# Swapping side chains on a nanobody against a bacteriocin immunity protein

The target is a bacteriocin immunity protein from Companilactobacillus.

Target sequence: MKYNQQQKMLKLLIEFQQNLLLNSNNETNQQIVELLNNGILKLSKEKCQGLAFDNLVHDLVQQISLKIANGNVSFNTETRKAWSTIVNMKKGPSDNSLAYTLLNLFHR

Starting nanobody, numbered sequentially along the chain: EVQLLESGGGEVQPGGSLRLSCAASGFTFSDYWMSWYRQAPGKQREWVSTITTDGLTVYAESVKGRFTISRDNAKNTLYLQMSSLRAEDTAVYYCAKRVVYRRGGRTGVPLYWGQGTLVTVKP

Co-folded model of the target and the binder:
């Protein structure tokens, strides 16, 4: 992922987290906020570029997708849009990852 | 004690501009991410913008290109420059301190809010 796309991804992850913070009553949302907090700190404080950045994003997206699959989320419209954009940006035009495809079924 | 005081709201015509300010005290302002949220009458509060300690700015899609968040750490003040205002921007705007607690891997630290400042964009 090029630097400009890495900054766009980081901004999307922050947007997703900030919208999730508004729903304090949902336990699964709070677990996702915690994953985002830890992931965003690593992505923003380290000199992560190229593959290292991509691997951290991949791991973060996979962990969040499992929380969504295994729990009850409460996403408002802005939260759903941000998550869909994050997942689609990570997949790319020719993404063949079965894990992402299966996890995306819960987003519709 | 953490205190956040928003100001700069008022009435404006569509296409107009306003600058909101948030005076912060009771914490080391430069160490924290700061955010703006808003709540329109009868609606749930929504996220508007965030500025990190490193100066990265992030915006909700509905305000991108029209709003600019900034901070002055020497004055302990957060700003929101709003332009090209629309009727749907009418809301009470809240300054928020984002507090993230990492101990034990848990996120439960509350956001701290100001009292808000009303922005009214006339129809």
């Amino acid at each position: 992922m090029k630097y400009n796309q890495q900054q766009k991804m980081l901004k999307l992850l922050i947007e997703f987290q900030q919208n999730l913070l508004l729903n304090s009553n949902n336990e699964t949302n709070q677990q996702i906020v915690e994953l985002l907090n830890n992931g965003i700190l690593k992505l923003s404080k380290e000199k992560c570029q190229g593959l290292a950045f991509d691997n951290l994003v991949h791991d973060l997206v996979q962990q969040i997708s499992l929380k969504i699959a295994n729990g009850n989320v409460s996403f408002n419209t802005e939260t759903r849009k941000a998550w869909s954009t994050i997942v689609n940006m990570k997949k790319g035009p020719s993404d063949n990852s079965l894990a992402y495809t299966l996890l995306n079924l819960f987003h519709r | 004690e953490v205190q956040l005081l928003e100001s700069g709201g008022g009435e404006v015509q569509p296409g107009g501009s306003l600058r909101l300010s948030c005076a912060a005290s009771g914490f080391t302002f430069s160490d924290y991410w700061m955010s703006w949220y808003r709540q329109a009458p009868g609606k749930q509060r929504e996220w508007v913008s965030t500025i990190t300690t490193d100066g990265l700015t992030v915006y909700a899609e509905s305000v991108k290109g029209r709003f600019t968040i900034s901070r002055d750490n020497a004055k302990n003040t957060l700003y929101l420059q709003m332009s090209s205002l629309r009727a749907e921007d009418t809301a009470v705007y809240y300054c928020a301190k984002r507090v993230v607690y990492r101990r034990g891997g848990r996120t439960g630290v509350p956001l701290y809010w100001g009292q808000g400042t009303l922005v009214t964009v006339k129809p």

Every structure here is predicted, and every binding outcome is computed from those models rather than measured.

## Variant 1: T107H

T107H, in the binder's CDR3 loop, is predicted to be neutral. The threonine rests against target E34, whereas the histidine finds no lasting partner. Elsewhere, binder T50 gains packing against target Q18. The E34 contact seems either dispensable in this design or offset by that gain, and the starting sequence remains the incumbent, the best design so far.

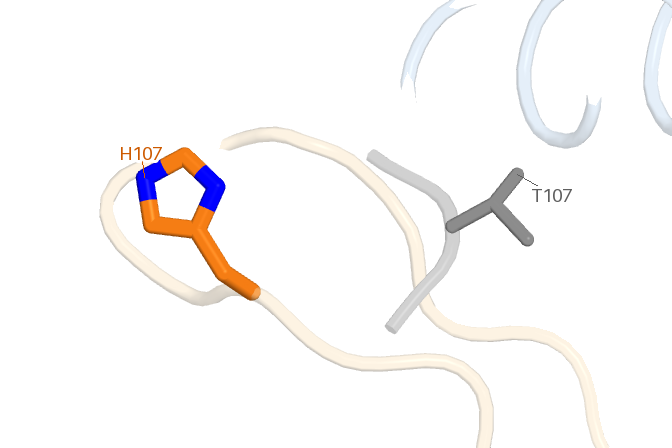
T107H with the old binder laid onto the new pose, the old side chain gray and the new one orange; target residues, blue in these close-ups, are too distant to draw here. In every panel, a dashed line is a polar contact in that particular model; the text counts only contacts that most of the models share.

## Variant 2: T50L and G105R

Predicted affinity falls when T50L in CDR2 is paired with G105R in CDR3. Binder T50 hydrogen-bonds to target Q18, while binder G105 only grazes target E34. The variant cannot be placed reliably on the target, so its contacts are unknown. Leucine has no hydroxyl to keep the hydrogen bond, a plausible cost, but the arginine could also be responsible.

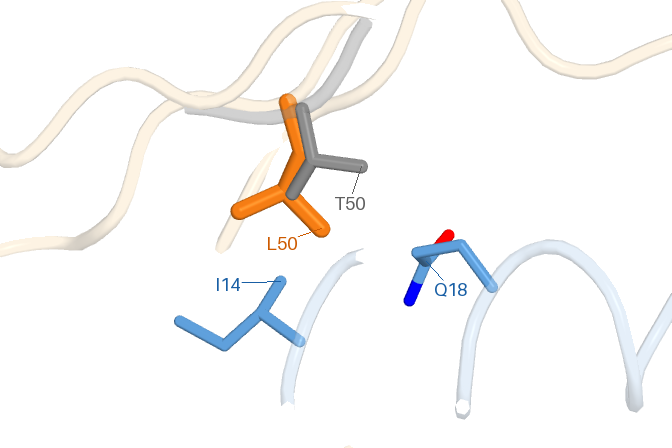
T50L with target I14 and Q18.

## Variant 3: R106G

The CDR3 swap R106G leaves predicted affinity about the same. Arginine and glycine alike make only marginal contact with target E34. Binder T107 loses its packing on that glutamate, and binder T50 gains packing on target Q18. The long, charged side chain appears to contribute little here, and the incumbent stands.

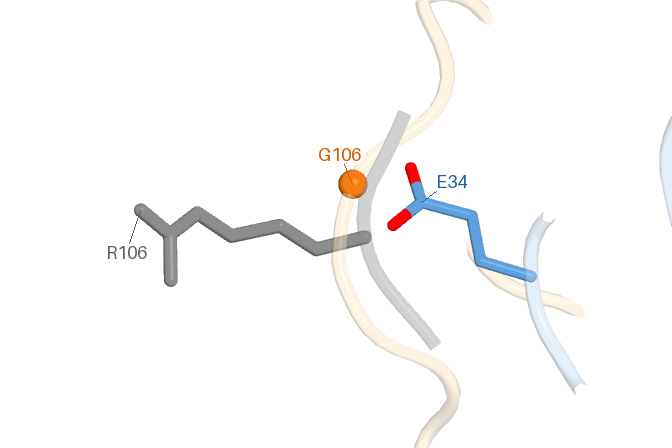
R106G with target E34.

## Variant 4: L111I

L111I, near the end of CDR3, performs on a par with the incumbent in silico. The leucine just brushes target L21, and the isoleucine settles more fully against it. Both are aliphatic and suit such a neighbour, but the closer contact brings no clear advantage, so the swap is not kept.

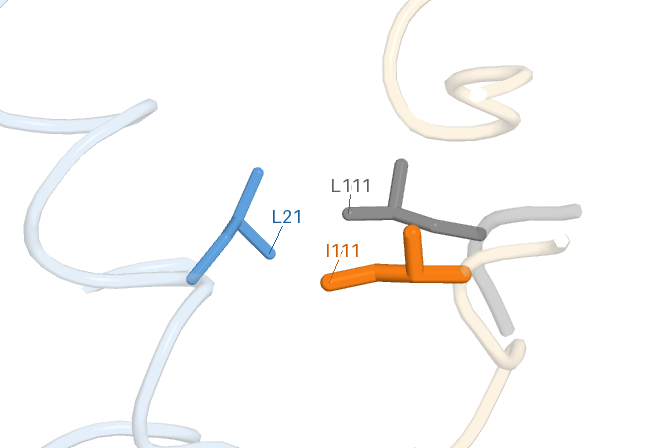
L111I with target L21.

## Variant 5: V58A and L111E

Combining V58A in CDR2 with L111E in CDR3 is predicted to be deleterious. In the incumbent, binder V58 lies against target K11 and I14, and binder L111 sits at the edge of target L21. No dependable pose emerges for the variant. Alanine offers less packing surface, and glutamate would bring a charge near a hydrophobic residue, but this pair alone cannot show which matters.

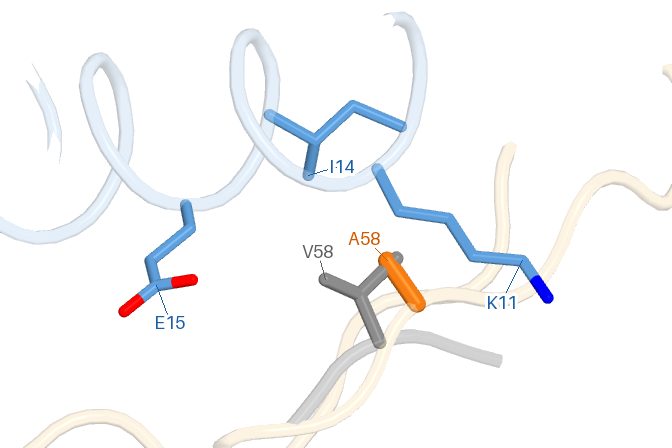
V58A with target K11, I14 and E15.

## Variant 6: V58N

On its own, V58N underperforms by a wide margin in silico. Valine's contacts with target K11 and I14 give way to a complex too uncertain to interpret. Asparagine is close to valine in size but carries a polar amide, which probably suits neither the isoleucine nor the hydrocarbon stem of the lysine.

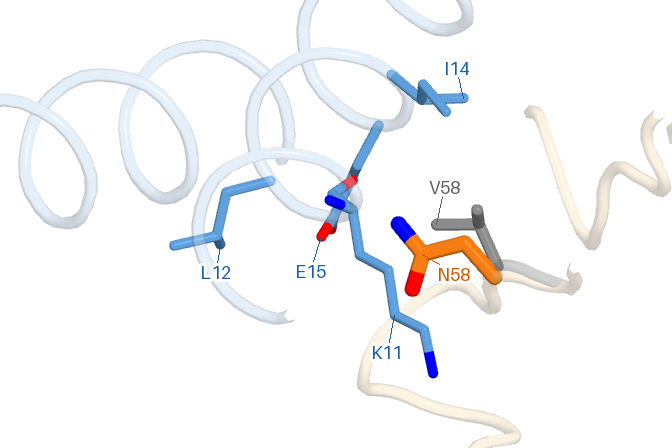
V58N laid onto the earlier design's pose, with target K11, L12, I14 and E15.

## Variant 7: R98F

Predicted affinity rises with R98F, at the base of CDR3. The arginine hydrogen-bonds to target Q17 and N37 and leans on target L21. Phenylalanine gives up those bonds and packs against Q17 and L21, while binder T107 slips off target E34.

A likely explanation is that the surface around L21 accommodates a nonpolar ring better than a charged group, which must shed water to enter an interface. R98F is carried forward in the new incumbent.

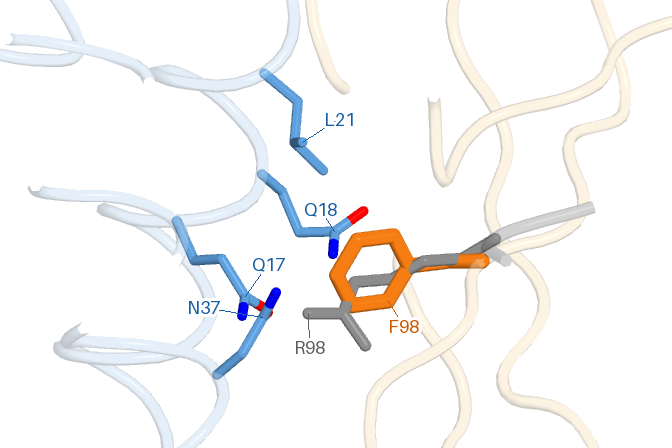
R98F with target Q17, Q18, L21 and N37.

## Variant 8: V58A

V58A, now made alone, outperforms the incumbent in silico and is kept. Alanine still reaches target K11 and I14, and the surrounding contacts shift. Binder L56 gains target I14, binder V100 meets target E34, and binder R102 forms a salt bridge with E34. In exchange, binder W33 leaves I14 and binder R45 leaves target L22.

A smaller nonpolar side chain may let the binder seat itself better. The result also casts suspicion on L111E in variant 5, although that design lacked F98.

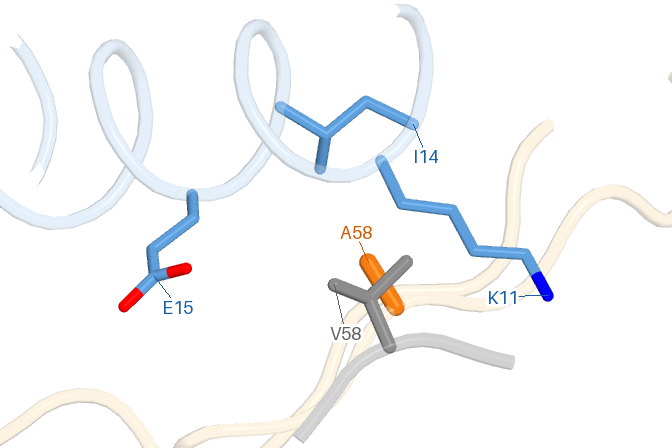
V58A with target K11, I14 and E15.

## Variant 9: S35Q and F98L

With S35Q in CDR1 and F98L in CDR3, predicted affinity is far lower. Binder S35 hydrogen-bonds to target Q18, and binder F98 covers target Q17 and L21. After the swaps there is no trustworthy bound arrangement to inspect. Glutamine may be too long for the serine's place, and leucine may fill the ring's space poorly, but neither effect is isolated.

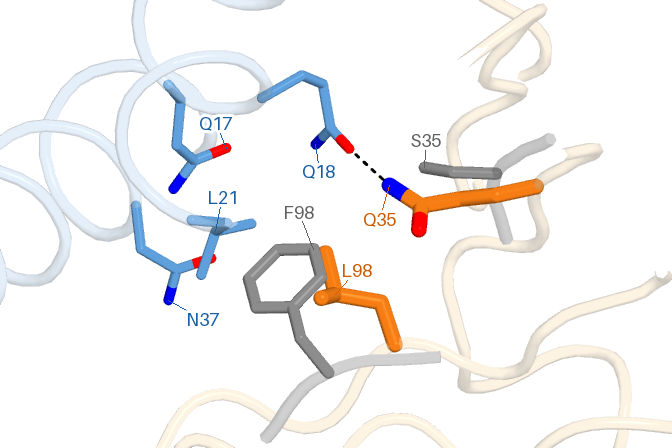
F98L and S35Q with target Q17, Q18, L21 and N37.

## Variant 10: S35T and L56I

S35T in CDR1 together with L56I in CDR2 is predicted to be strongly deleterious. Threonine loses the serine's hydrogen bond and scarcely reaches target Q18. Isoleucine retains target K11 but lets go of target L10 and I14.

Binder W33 regains I14, yet binder Y37 loses its bond to the Q18 backbone, and binder T50 loses both its bond and its packing with Q18. Both swaps add a branch next to the backbone, and even such modest changes of shape seem able, together, to unsettle this polar network.

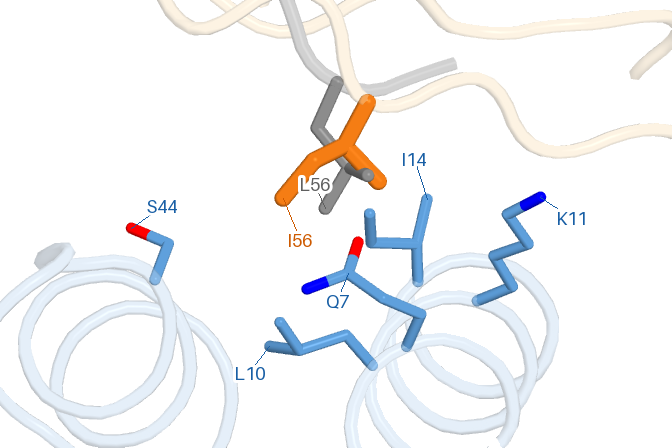
L56I with target Q7, L10, K11, I14 and S44.

## Variant 11: T57E and L111W

Predicted affinity falls sharply with T57E in CDR2 and L111W in CDR3. Binder position 57 stays at the fringe of target K11. The tryptophan packs against target L21 more fully than leucine does, but binder V109 loses target Q30 and V33, and binder W113 loses target L22. The bulky ring may win its contact by displacing its neighbours, though the glutamate cannot be cleared of blame.

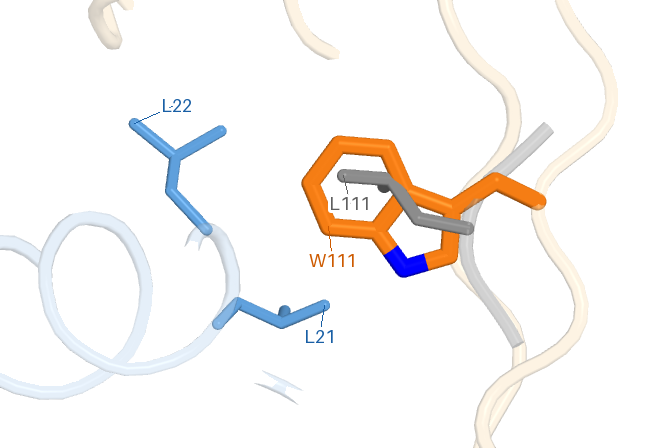
L111W with target L21 and L22.

## Variant 12: T52L and G108R

The pairing of T52L in CDR2 and G108R in CDR3 is predicted to be beneficial. Threonine hardly reaches target I14, whereas leucine packs against it. Glycine only skims target Q30, whereas arginine makes a salt bridge with target E27. Binder T107 adds a backbone hydrogen bond to E27 and packing on target Q31, and binder W33 picks up target N37, although binder F98 loses target Q17.

Each swap matches its surroundings, nonpolar against nonpolar and positive against negative, so either or both could explain the gain. Both pass into the new incumbent.

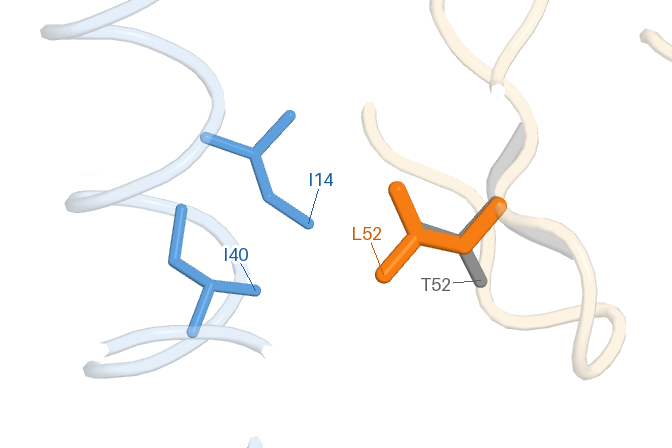
T52L with target I14 and I40.

## Variant 13: T50N and V109W

T50N in CDR2 with V109W in CDR3 underperforms badly in silico. Asparagine preserves threonine's packing on target I14 and Q18 but not its hydrogen bond to Q18. Tryptophan keeps valine's backbone bond to target Q30 and its packing on Q30 and V33, then spreads onto target E34 and N37.

Binder V100 loses those same two residues, and binder T107 loses its backbone bond to target E27. The missing Q18 bond and crowding within CDR3 are both plausible causes.

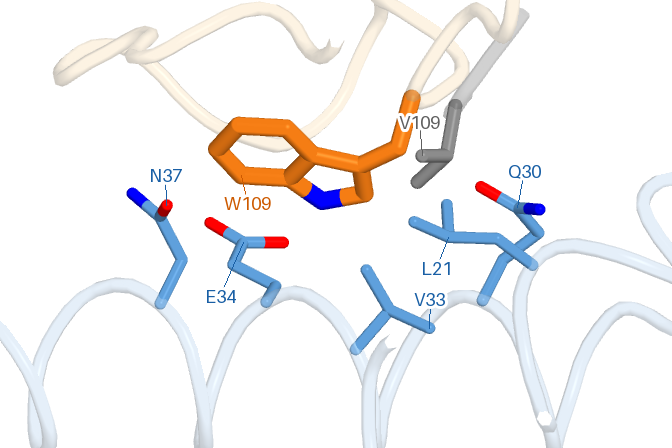
V109W with target L21, Q30, V33, E34 and N37.

## Variant 14: V100L and T107S

The CDR3 swaps V100L and T107S are predicted to be neutral together. Leucine covers target E34 and N37 as valine does. Serine retains threonine's packing on target Q30, Q31 and E34 and its hydrogen bond to E34. Backbone bonds from binder 107 to target E27 and from binder V109 to Q30 disappear, apparently at little net cost. Neither swap is adopted.

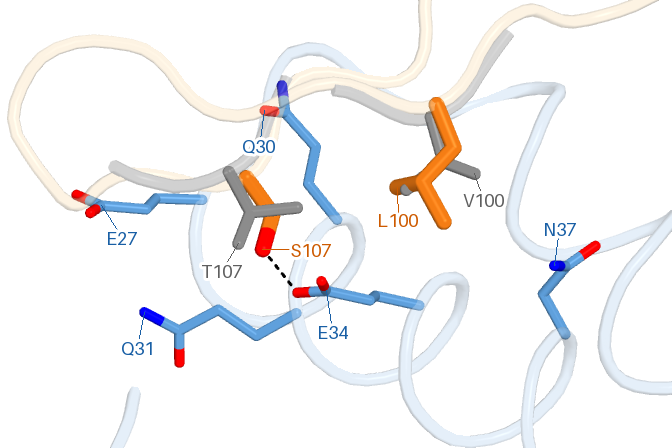
T107S and V100L with target E27, Q30, Q31, E34 and N37.

## Variant 15: T57M

Predicted affinity holds steady with T57M in CDR2. Methionine, like threonine, makes only glancing contact with target K11. A longer hydrophobic side chain presumably gains little where it has almost no target surface to cover, and the incumbent keeps its threonine.

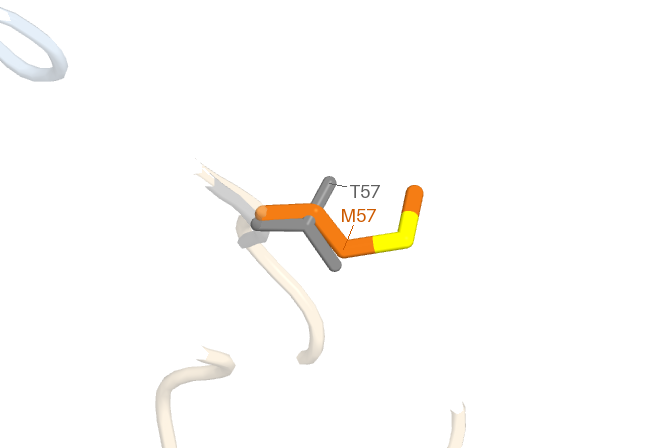
T57M, with no target residue near enough to draw.

## Variant 16: L56Y and R108S

L56Y in CDR2 plus R108S in CDR3 gives a much lower predicted affinity. In the incumbent, binder L56 nestles against target L10 and I14, and binder R108 pairs with target E27. The variant's placement is too uncertain to read contacts from. Serine cannot make the salt bridge, and tyrosine may be too large for the leucine's site, so both are suspects.

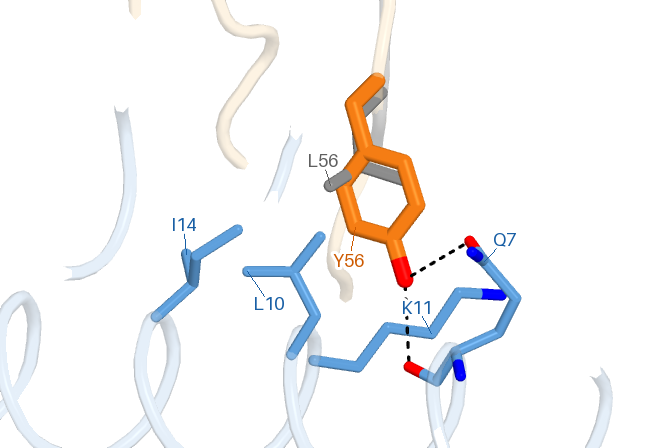
L56Y with target Q7, L10, K11 and I14.

## Variant 17: V100Y and V109N

A variant carrying V100Y and V109N, both in CDR3, underperforms in silico. Tyrosine holds on to target N37 but not target E34. Asparagine makes no persistent contact, forfeiting valine's packing on target Q30 and V33 and its backbone bond to Q30.

Also gone are binder W33's contact with N37, binder R102's salt bridge to E34 and binder T107's backbone bond to target E27. Compact aliphatic residues here may help position the whole loop.

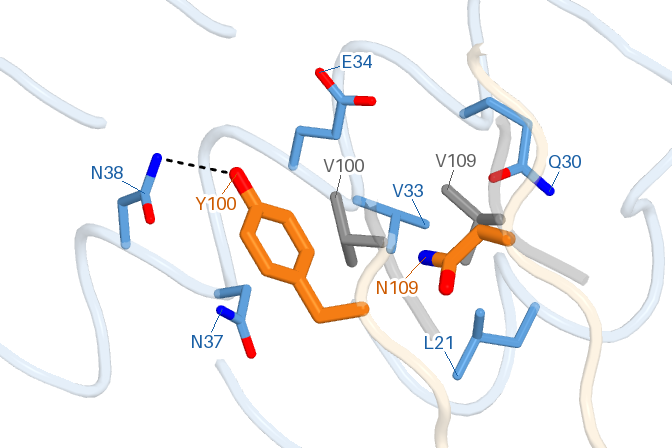
V100Y and V109N with target L21, Q30, V33, E34, N37 and N38.

## Variant 18: F98S and R106K

Predicted affinity is lower after the CDR3 swaps F98S and R106K. The phenylalanine, which in this incumbent lies against target L21, V33 and N37, becomes a serine that hydrogen-bonds to target Q18. Lysine keeps arginine's charge but loses its packing and salt bridge with target E27.

Binder R102 also loses its bridge to target E34, and binder T107 loses its backbone bond to E27 and its packing on target Q30. Removing the ring is a plausible cause, given variant 7, but is not tested alone.

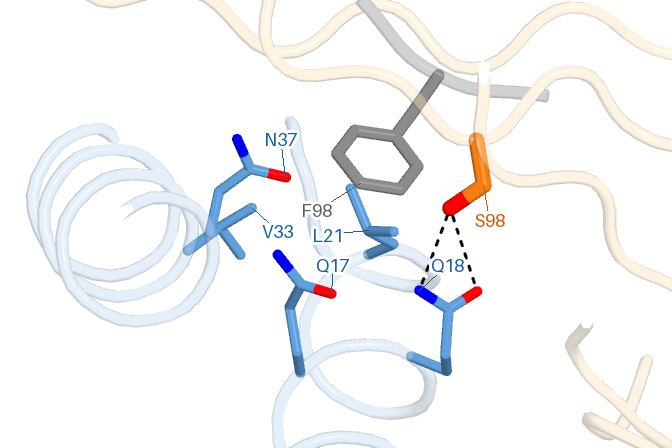
F98S with target Q17, Q18, L21, V33 and N37.

## Variant 19: R106E

The charge reversal R106E in CDR3 is predicted to be neutral. Glutamate still packs against target E27, but the salt bridge is replaced by two negative charges close together. The contacts do not explain why this is tolerated. As with R106G earlier, the position appears to matter little, and the incumbent is unchanged.

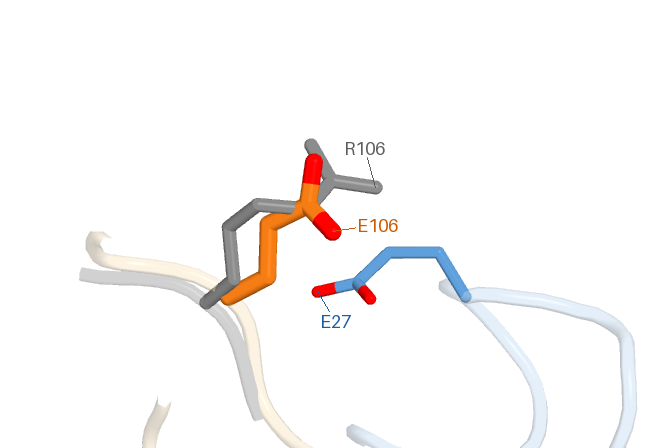
R106E with target E27.

## The final design

The best design overall is variant 12, which carries T52L, V58A, R98F and G108R. Its predicted affinity is far higher than that of the starting nanobody, and its interface is modelled with confidence.

Final sequence: EVQLLESGGGEVQPGGSLRLSCAASGFTFSDYWMSWYRQAPGKQREWVSTILTDGLTAYAESVKGRFTISRDNAKNTLYLQMSSLRAEDTAVYYCAKFVVYRRGGRTRVPLYWGQGTLVTVKP

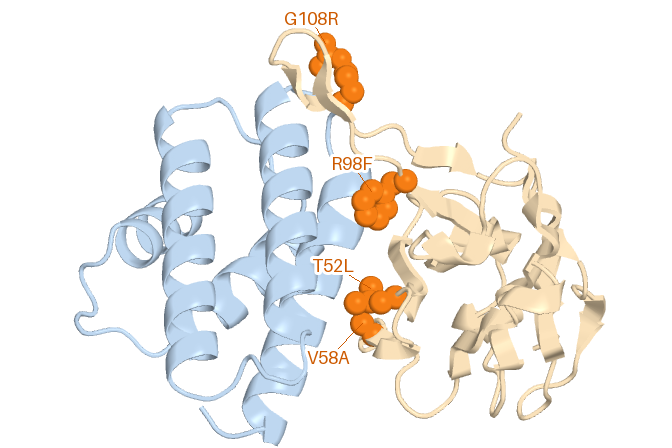
The final complex, with the target pale blue, the binder pale orange and the side chains that differ from the start as orange spheres.

## What this target wants from a binder

On this helical surface, the predictions favor an intact polar network around target Q18, with hydrogen bonds from binder S35, Y37 and T50. Every variant that alters S35 or T50 fares worse, although each also carries a second swap.

Around that network, they favor nonpolar side chains of the right size. Binder L52, L56 and A58 cover the patch formed by target L10, K11 and I14, with alanine preferred to valine at 58 and asparagine strongly disfavored. Binder F98 suits target L21, V33 and N37. Only A58 and F98 are shown to help as single swaps. The binder's W33, W47 and W113 supply further aromatic packing, but are never varied.

Along CDR3, the favored pattern is moderate aliphatic residues at 100, 109 and 111, with binder R102 and R108 facing target E34 and E27 respectively. Binder position 57 tolerates methionine, and 106 tolerates glycine or glutamate.

The predictions counsel against polar replacements at binder 58, 98, 109 and 111, and against large aromatics at 56, 100, 109 and 111, though most of that evidence comes from paired swaps. They give no reward for an extra contact that comes at the expense of the Q18 network or the seating of CDR3.